A tryptophan set in a loop, with two more tryptophans elsewhere in the site, marks this surface of a gamma-glutamylcyclotransferase family protein from Verrucomicrobiales. All structures and binding effects described here are computed predictions, not measurements.

Target: MSDERSGLVFVYGTLRKGASNHWRMEAAARRGPARVRGWLYTIDWYPGLVLDPRGDEVVGEVYEVPSKTLAALDEFEGAEFERVRAVVQPEDGKPVEAWVYAFRGGVEGRAPRRPADWLLAEE

Starting minibinder: MELSEERLERYEEAFAELDEDSAEAVRRLRREPLPDDPEGERGVDAILANLLAQHEKIKAEGATPASRRRFKRLLRRRFREIRALIREFARQ

The predicted pose of the binder on its target:
């Protein structure tokens, strides 16, 4: 099977269009808005996502990411995040598999933030 | 797009339409050392542009005390994000 879809990355936080680290995506081709099932947490000035099919519809974006950019993102995300595969739902299209940087830290005692969209105000 | 003094003035004026505290946040940013790097400047501008878009959405929907409070919370968080970006570009 072609690994073309292994180059897709779903971003939900500071890499999104309109966020502080979006410049790190300049070599990537934006596919568009999408959602993934999980729980979005406020870690600090940045969020963390815990994937869970029972979770909220977490708002994000899908990018086609060149291998050099993917390697740089792995380095940037560091030890707090793990790059895993997940099924994401584009706003206009069929579900696709994409890489997601899932938060590895503990979220015990934290409530998921809502709405599950990092660029909107917390309710 | 580069983050010029003229562009910062426009952000300040736009945010003042919501309230003076929002305009003051931009004025404080203008007094800080901004990134001396085009990528850092683009990041700050992207955050401010997104905030402006959210402000315009609130205006179009009919601003309320509740939506203004929610916007102010968003603005405070986004400015923490800007400060983190500035620190990132200041590191050697």
């Amino acid at each position: 099977m072609s690994d073309e879809r292994s180059g897709l990355v779903f971003v939900y936080g500071t890499l999104r269009k309109g966020a502080s680290n979006h410049w790190r995506m300049e070599a990537a081709a934006r596919r568009g808005p999408a959602r993934v099932r999980g729980w979005l947490y406020t870690i600090d000035w940045y969020p963390g996502l815990v994937l869970d099919p029972r979770g909220d519809e977490v708002v994000g974006e899908v990018y086609e990411v060149p291998s050099k950019t993917l390697a740089a993102l792995d380095e940037f995300e560091g030890a707090e995040f793990e790059r895993v595969r997940a099924v994401v739902q584009p706003e206009d299209g069929k579900p696709v598999e994409a890489w997601v940087y899932a938060f590895r830290g503990g979220v015990e005692g934290r409530a998921p933030r809502r709405p599950a969209d990092w660029l909107l105000a917390e309710e | 797009m580069e983050l010029s003094e003229e562009r910062l003035e426009r952000y300040e004026e736009a945010f003042a339409e919501l309230d003076e505290d929002s305009a003051e946040a931009v004025r404080r940013l203008r007094r800080e050392p901004l990134p001396d790097d085009p990528e850092g400047e683009r990041g700050v501008d992207a955050i401010l542009a997104n905030l402006l878009a959210q402000h315009e959405k609130i205006k179009a929907e009919g601003a309320t005390p509740a939506s203004r409070r929610r916007f102010k919370r968003l603005l405070r968080r986004r400015f923490r994000e800007i400060r983190a970006l500035i620190r990132e570009f200041a590191r050697q």

The 92-residue binder meets the target through helices 3 and 4. They face target W45, the G18–S20 loop, the helical W23 and R24, and the tail from W118 to E123. Each variant is made from the template, meaning the best design so far.

## R76K/I86K

Problem: May I ask whether R76K/I86K reduces the binder's hold on the target?

Solution: No, the predicted hold is about the same, and the template stays. Neither helix 4 position steadily touches the target before or after substitution.

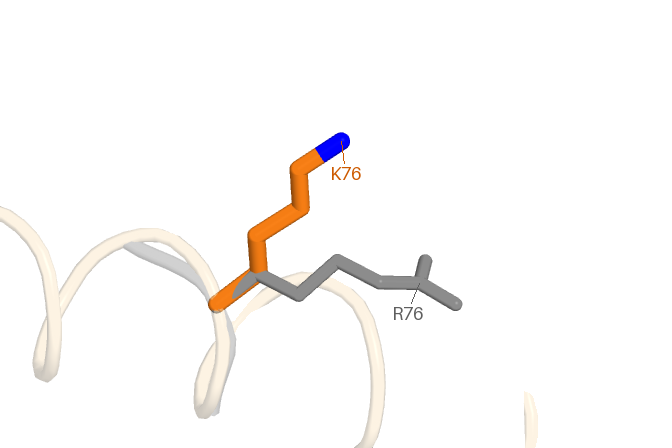
R76K, with the old side chain gray and the new orange; target residues, blue in close-ups, are too distant to appear. These views use one predicted model apiece and draw its polar contacts as dashes; some don't hold up in repeat predictions, and the text doesn't count them.

## A46L/E81V

Problem: Is binding lost with A46L/E81V?

Solution: Yes, predicted binding declines sharply, and the pair is dropped. In the template, helix 3's A46 rests against target G18, while helix 4's E81 hydrogen-bonds to target S20, through both side chain and backbone, and touches W45. Valine cannot make those bonds, and leucine may crowd the loop. The variant has no reliable docked structure, however, and neither substitution can be singled out.

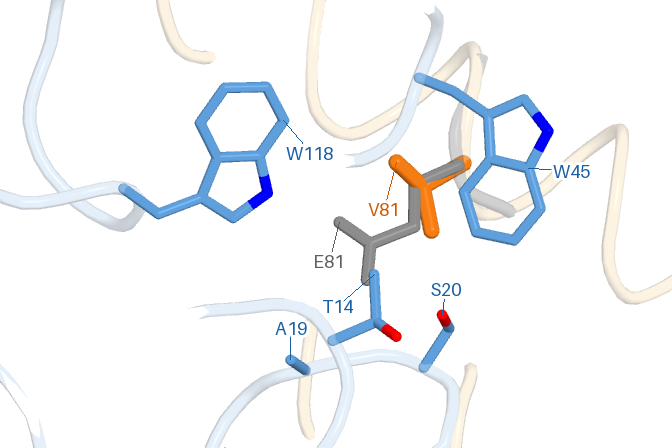
E81V laid onto the earlier pose, near target A19, S20, W45 and W118.

## R87P/F89Y

Problem: Does R87P/F89Y show enhanced affinity over the template?

Solution: No, predicted affinity is comparable, and neither helix 4 substitution is kept. Position 87 stays out of contact, and Y89 gives up the contact F89 makes with target W23. Binder E88 loses its salt bridge to target R24, but binder E39 is no longer near the like-charged target E26, so the effects may cancel.

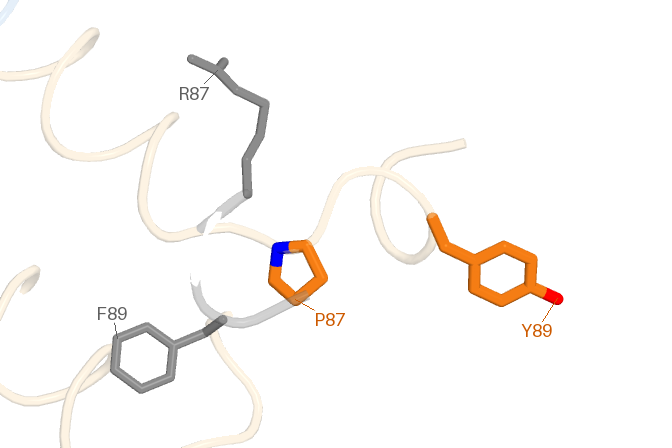
R87P/F89Y, with the old binder laid onto the new pose.

## E81W

Problem: How does E81W compare with the template in affinity?

Solution: It is predicted to fall far short and is discarded. No dependable pose emerges. Tryptophan probably sacrifices glutamate's hydrogen bonds to target S20 and may be too bulky beside target W45.

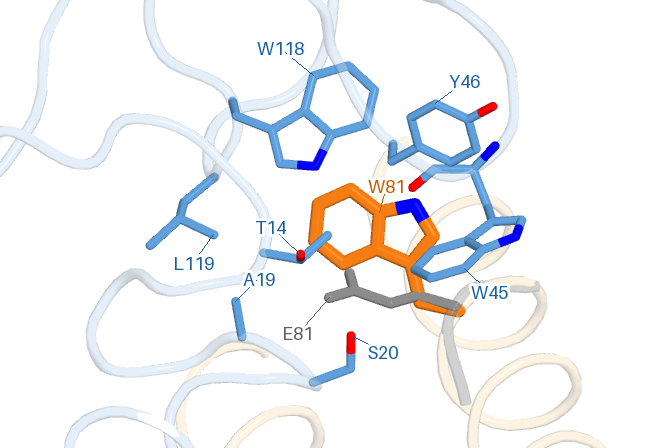
E81W laid onto the earlier pose, near target S20, W45, Y46 and W118.

## E39N

Problem: Does E39N retain less affinity than the template?

Solution: No, it holds more in the prediction and becomes the template. On helix 3, E39 lies against target W23 with its negative charge near target E26. Neutral asparagine keeps the W23 contact and probably relieves that repulsion.

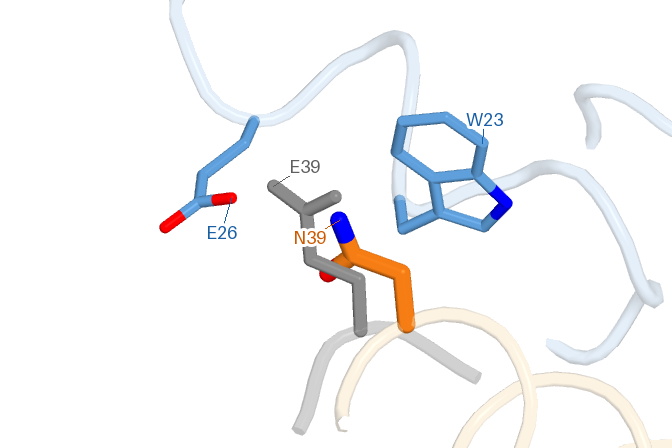
E39N beside target W23 and E26.

## F79A

Problem: Does F79A loosen the binder's hold?

Solution: No, the predicted hold becomes much firmer, and F79A is carried forward. Neither residue at this helix 4 position steadily contacts the target, so the effect seems indirect, perhaps from the helices settling differently. Binder Q54 and R78 gain hydrogen bonds to the backbone of target A121 and W118, respectively. Binder R77 trades its bond to the W118 backbone for a salt bridge with target E122.

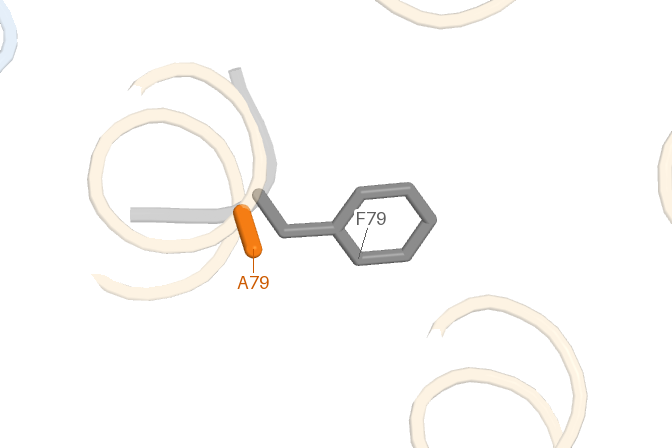
F79A, with no target residue close enough to draw.

## R77L

Problem: Is binding lost with R77L?

Solution: No, predicted binding improves, and this variant becomes the template. On helix 4, arginine touches target T42 and pairs with E122, whereas leucine nestles against target T42, W45 and W118. Covering two aromatic rings with a nonpolar side chain apparently outweighs the salt bridge. Binder R73 also gains a bond to the backbone of target E122, though binder R78 now lies near the like-charged target R113.

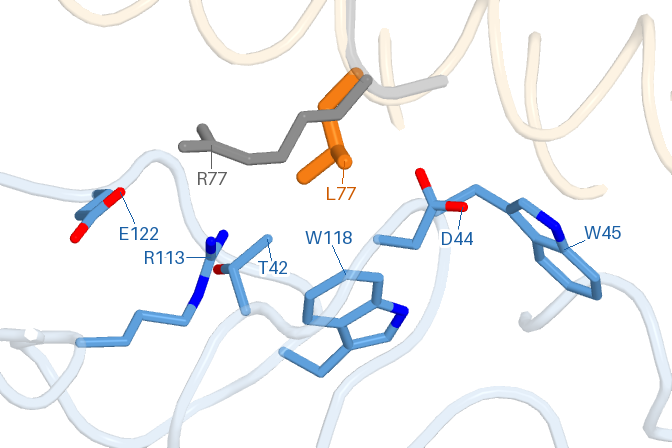
R77L among target T42, W45, W118 and E122.

## Q54N

Problem: Does Q54N enhance affinity over the template?

Solution: No, computed affinity is comparable, so the template stands. The shorter amide on helix 3 still hydrogen-bonds to the backbone of target L119 and A121, although it no longer leans on L120.

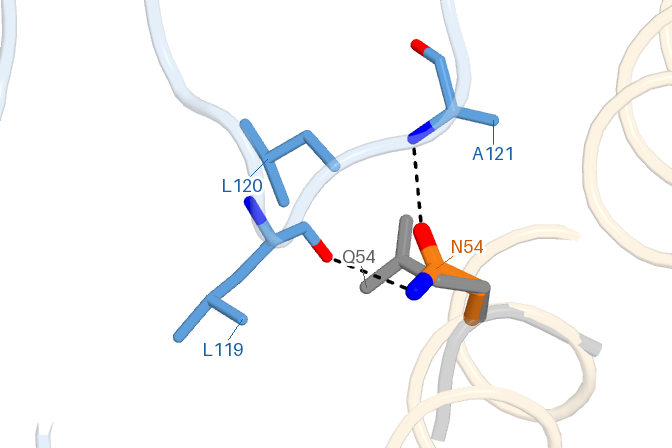
Q54N beside target L119, L120 and A121.

## I47V

Problem: Could you tell me how I47V compares with the template?

Solution: It closely matches the template's predicted affinity and is not adopted. Both helix 3 side chains touch target S20, so isoleucine's extra carbon seems dispensable. Binder L85 also gains contact with S20.

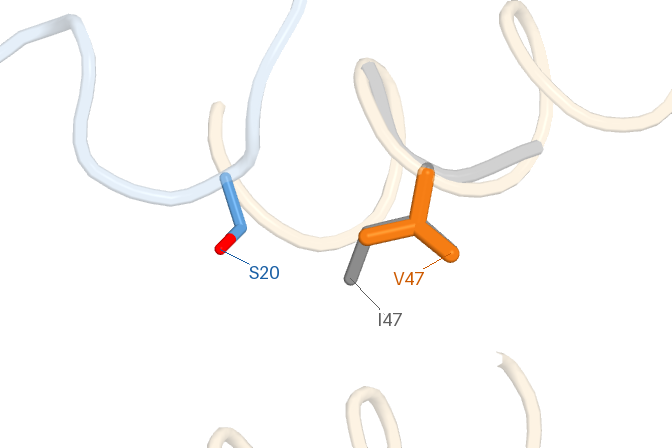
I47V beside target S20.

## L77R/E81N

Problem: Does L77R/E81N retain less affinity than the template?

Solution: Yes, it is predicted to retain far less and is dropped. It cannot be placed reliably on the target. The pair removes both the leucine against target T42, W45 and W118 and the glutamate bonded to target S20. Earlier variants suggest that both matter, but their shares cannot be separated here.

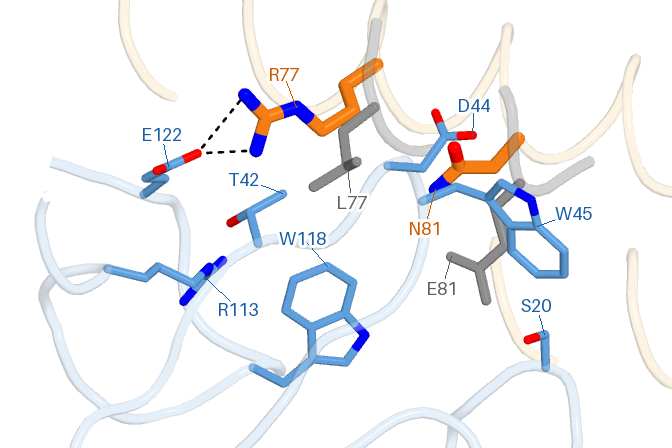
L77R/E81N with target S20, T42, W45 and W118.

## A25L/Q54N

Problem: Does A25L/Q54N reduce how well the binder holds on?

Solution: No, the modelled hold becomes firmer, and both substitutions enter the template. N54 keeps the bonds to the backbone of target L119 and A121, along with the L120 contact. Since Q54N alone changes little, A25L probably contributes, by itself or together with N54. It sits on helix 2 without steady target contact, so the contacts leave the gain unexplained.

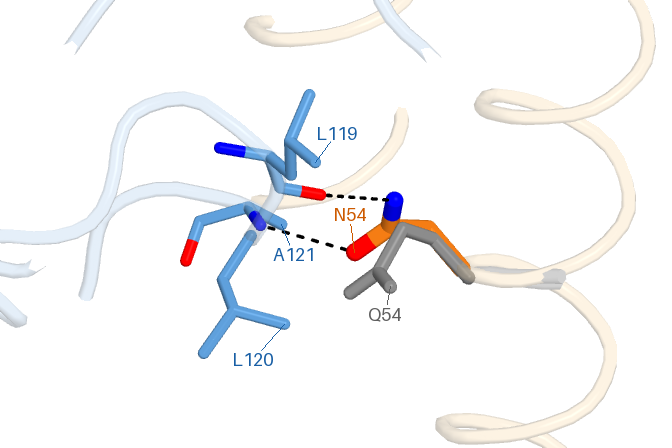
Q54N in this pair, beside target L119, L120 and A121.

## M1Q

Problem: Is binding lost with M1Q?

Solution: No, predicted binding is preserved, and the template is unchanged. The binder's first residue lies in a loop and has no lasting target contact in either form.

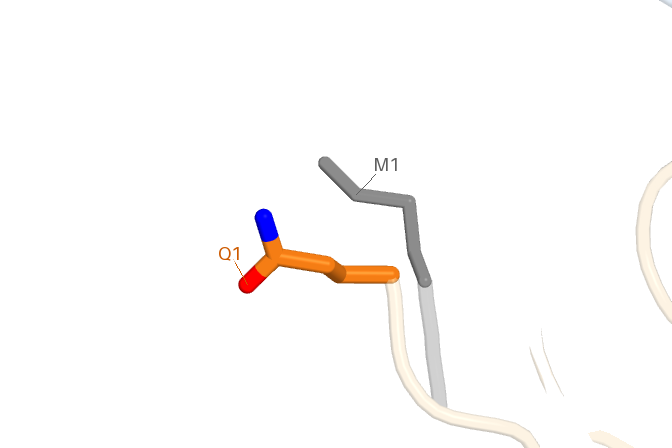
M1Q, with no target residue in range.

## G43N/L77Y

Problem: Does G43N/L77Y show enhanced affinity over the template?

Solution: No, predicted affinity is greatly diminished, and the pair is discarded. On helix 3, G43 only grazes target S20, whereas N43 bonds to the backbone of target A19, H22 and W23. Binder N39 gains hydrogen bonds too. Yet Y77 keeps only target W45, losing T42 and W118, while binder A46, I47 and R73 lose contacts with target A19, S20 and E123, respectively. The binder seems to shift at a cost the new bonds cannot repay, and either substitution could be responsible.

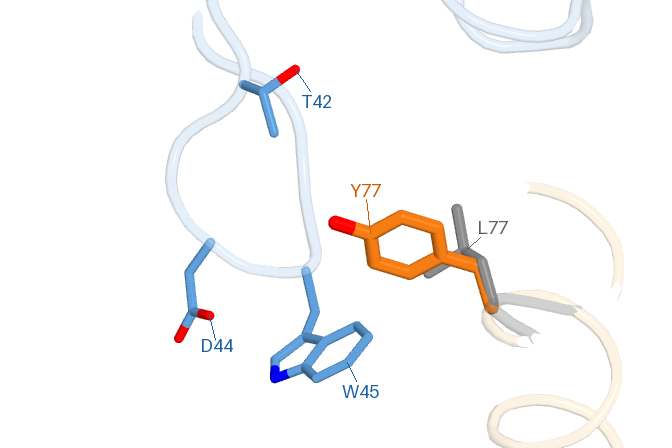
L77Y near target T42, D44 and W45, with the old binder laid onto the new pose.

## L18F

Problem: How does L18F compare with the template in affinity?

Solution: It is a close match in the prediction and is not kept. Neither side chain at this helix 1 position steadily engages the target.

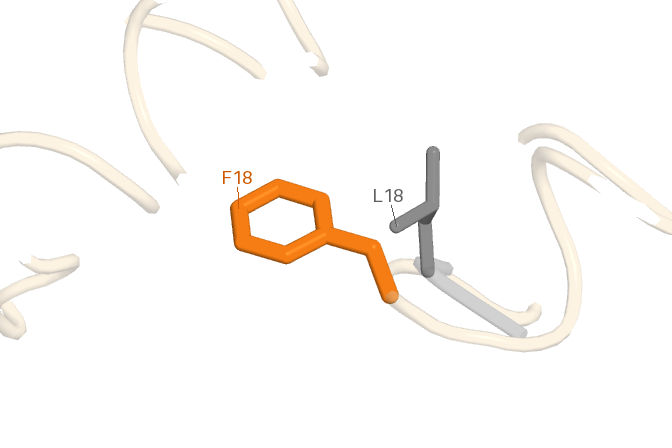
L18F, with no target residue near enough to show.

## N54K

Problem: Does N54K retain less affinity than the template?

Solution: Yes, computed affinity is far lower, so N54 stays. Lysine still touches target L120 but loses the backbone bonds to L119 and A121. The amides of asparagine and glutamine can both donate and accept hydrogen bonds, which may explain why either suits this backbone better than lysine, a donor only.

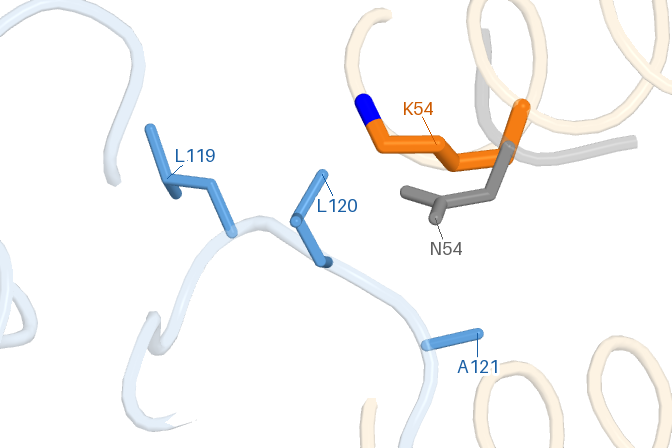
N54K beside target L119, L120 and A121.

## K59V

Problem: May I ask whether K59V weakens the hold?

Solution: No, the predicted hold is essentially unaffected, and the template remains. This helix 3 position forms no steady target contact with either residue.

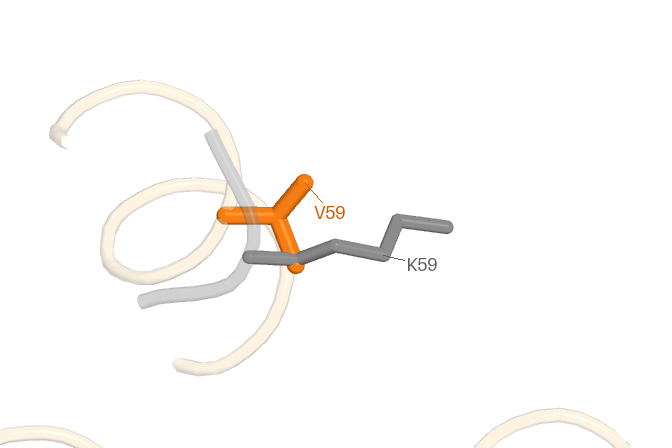
K59V, with no target residue in range.

## K57R

Problem: Is binding lost with K57R?

Solution: No, modelled binding is preserved, though the substitution is not adopted. Arginine reaches from helix 3 to target L120, adding a contact that lysine lacks but apparently little benefit.

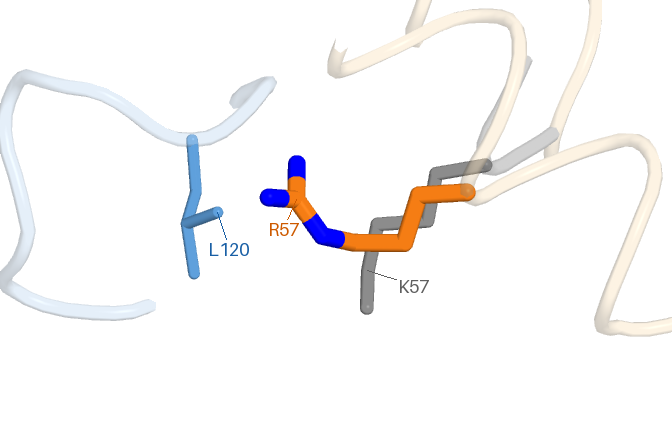
K57R beside target L120.

## N39T

Problem: Does N39T enhance affinity over the template?

Solution: No, predicted affinity is comparable, and N39 stays. Threonine likewise rests on target W23 without a charge, consistent with the idea that avoiding repulsion is what matters here.

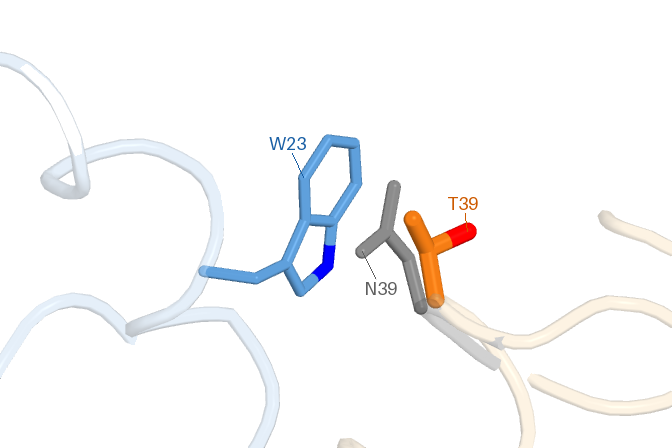
N39T beside target W23.

## What the target wants

The best design carries A25L/E39N/Q54N/R77L/F79A. Its interface is confidently modelled, and it is predicted to bind far better than the start.

Final design: MELSEERLERYEEAFAELDEDSAELVRRLRREPLPDDPNGERGVDAILANLLANHEKIKAEGATPASRRRFKRLLRLRAREIRALIREFARQ

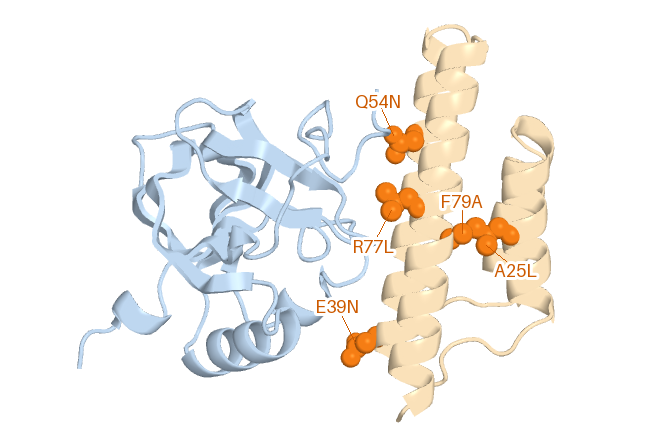
The final complex, with the target pale blue, the binder pale orange and the substituted side chains as orange spheres.

On binder helix 4, the predictions favor nonpolar leucine at 77 against target T42, W45 and W118, and glutamate at 81 bonding to target S20. On helix 3, they favor an amide at 54 for the backbone of target L119 and A121, and a neutral residue at 39 against target W23. Away from the interface, they favor a small alanine at 79 and probably leucine at 25. Binder R42, R80 and E88 add salt bridges to target E26, D44 and R24, respectively, though no variant tests these individually.

The predictions disfavor a negative charge at binder position 39, lysine at 54 and arginine at 77. Every variant replacing E81 is predicted to bind far worse, as is G43N/L77Y despite its extra hydrogen bonds.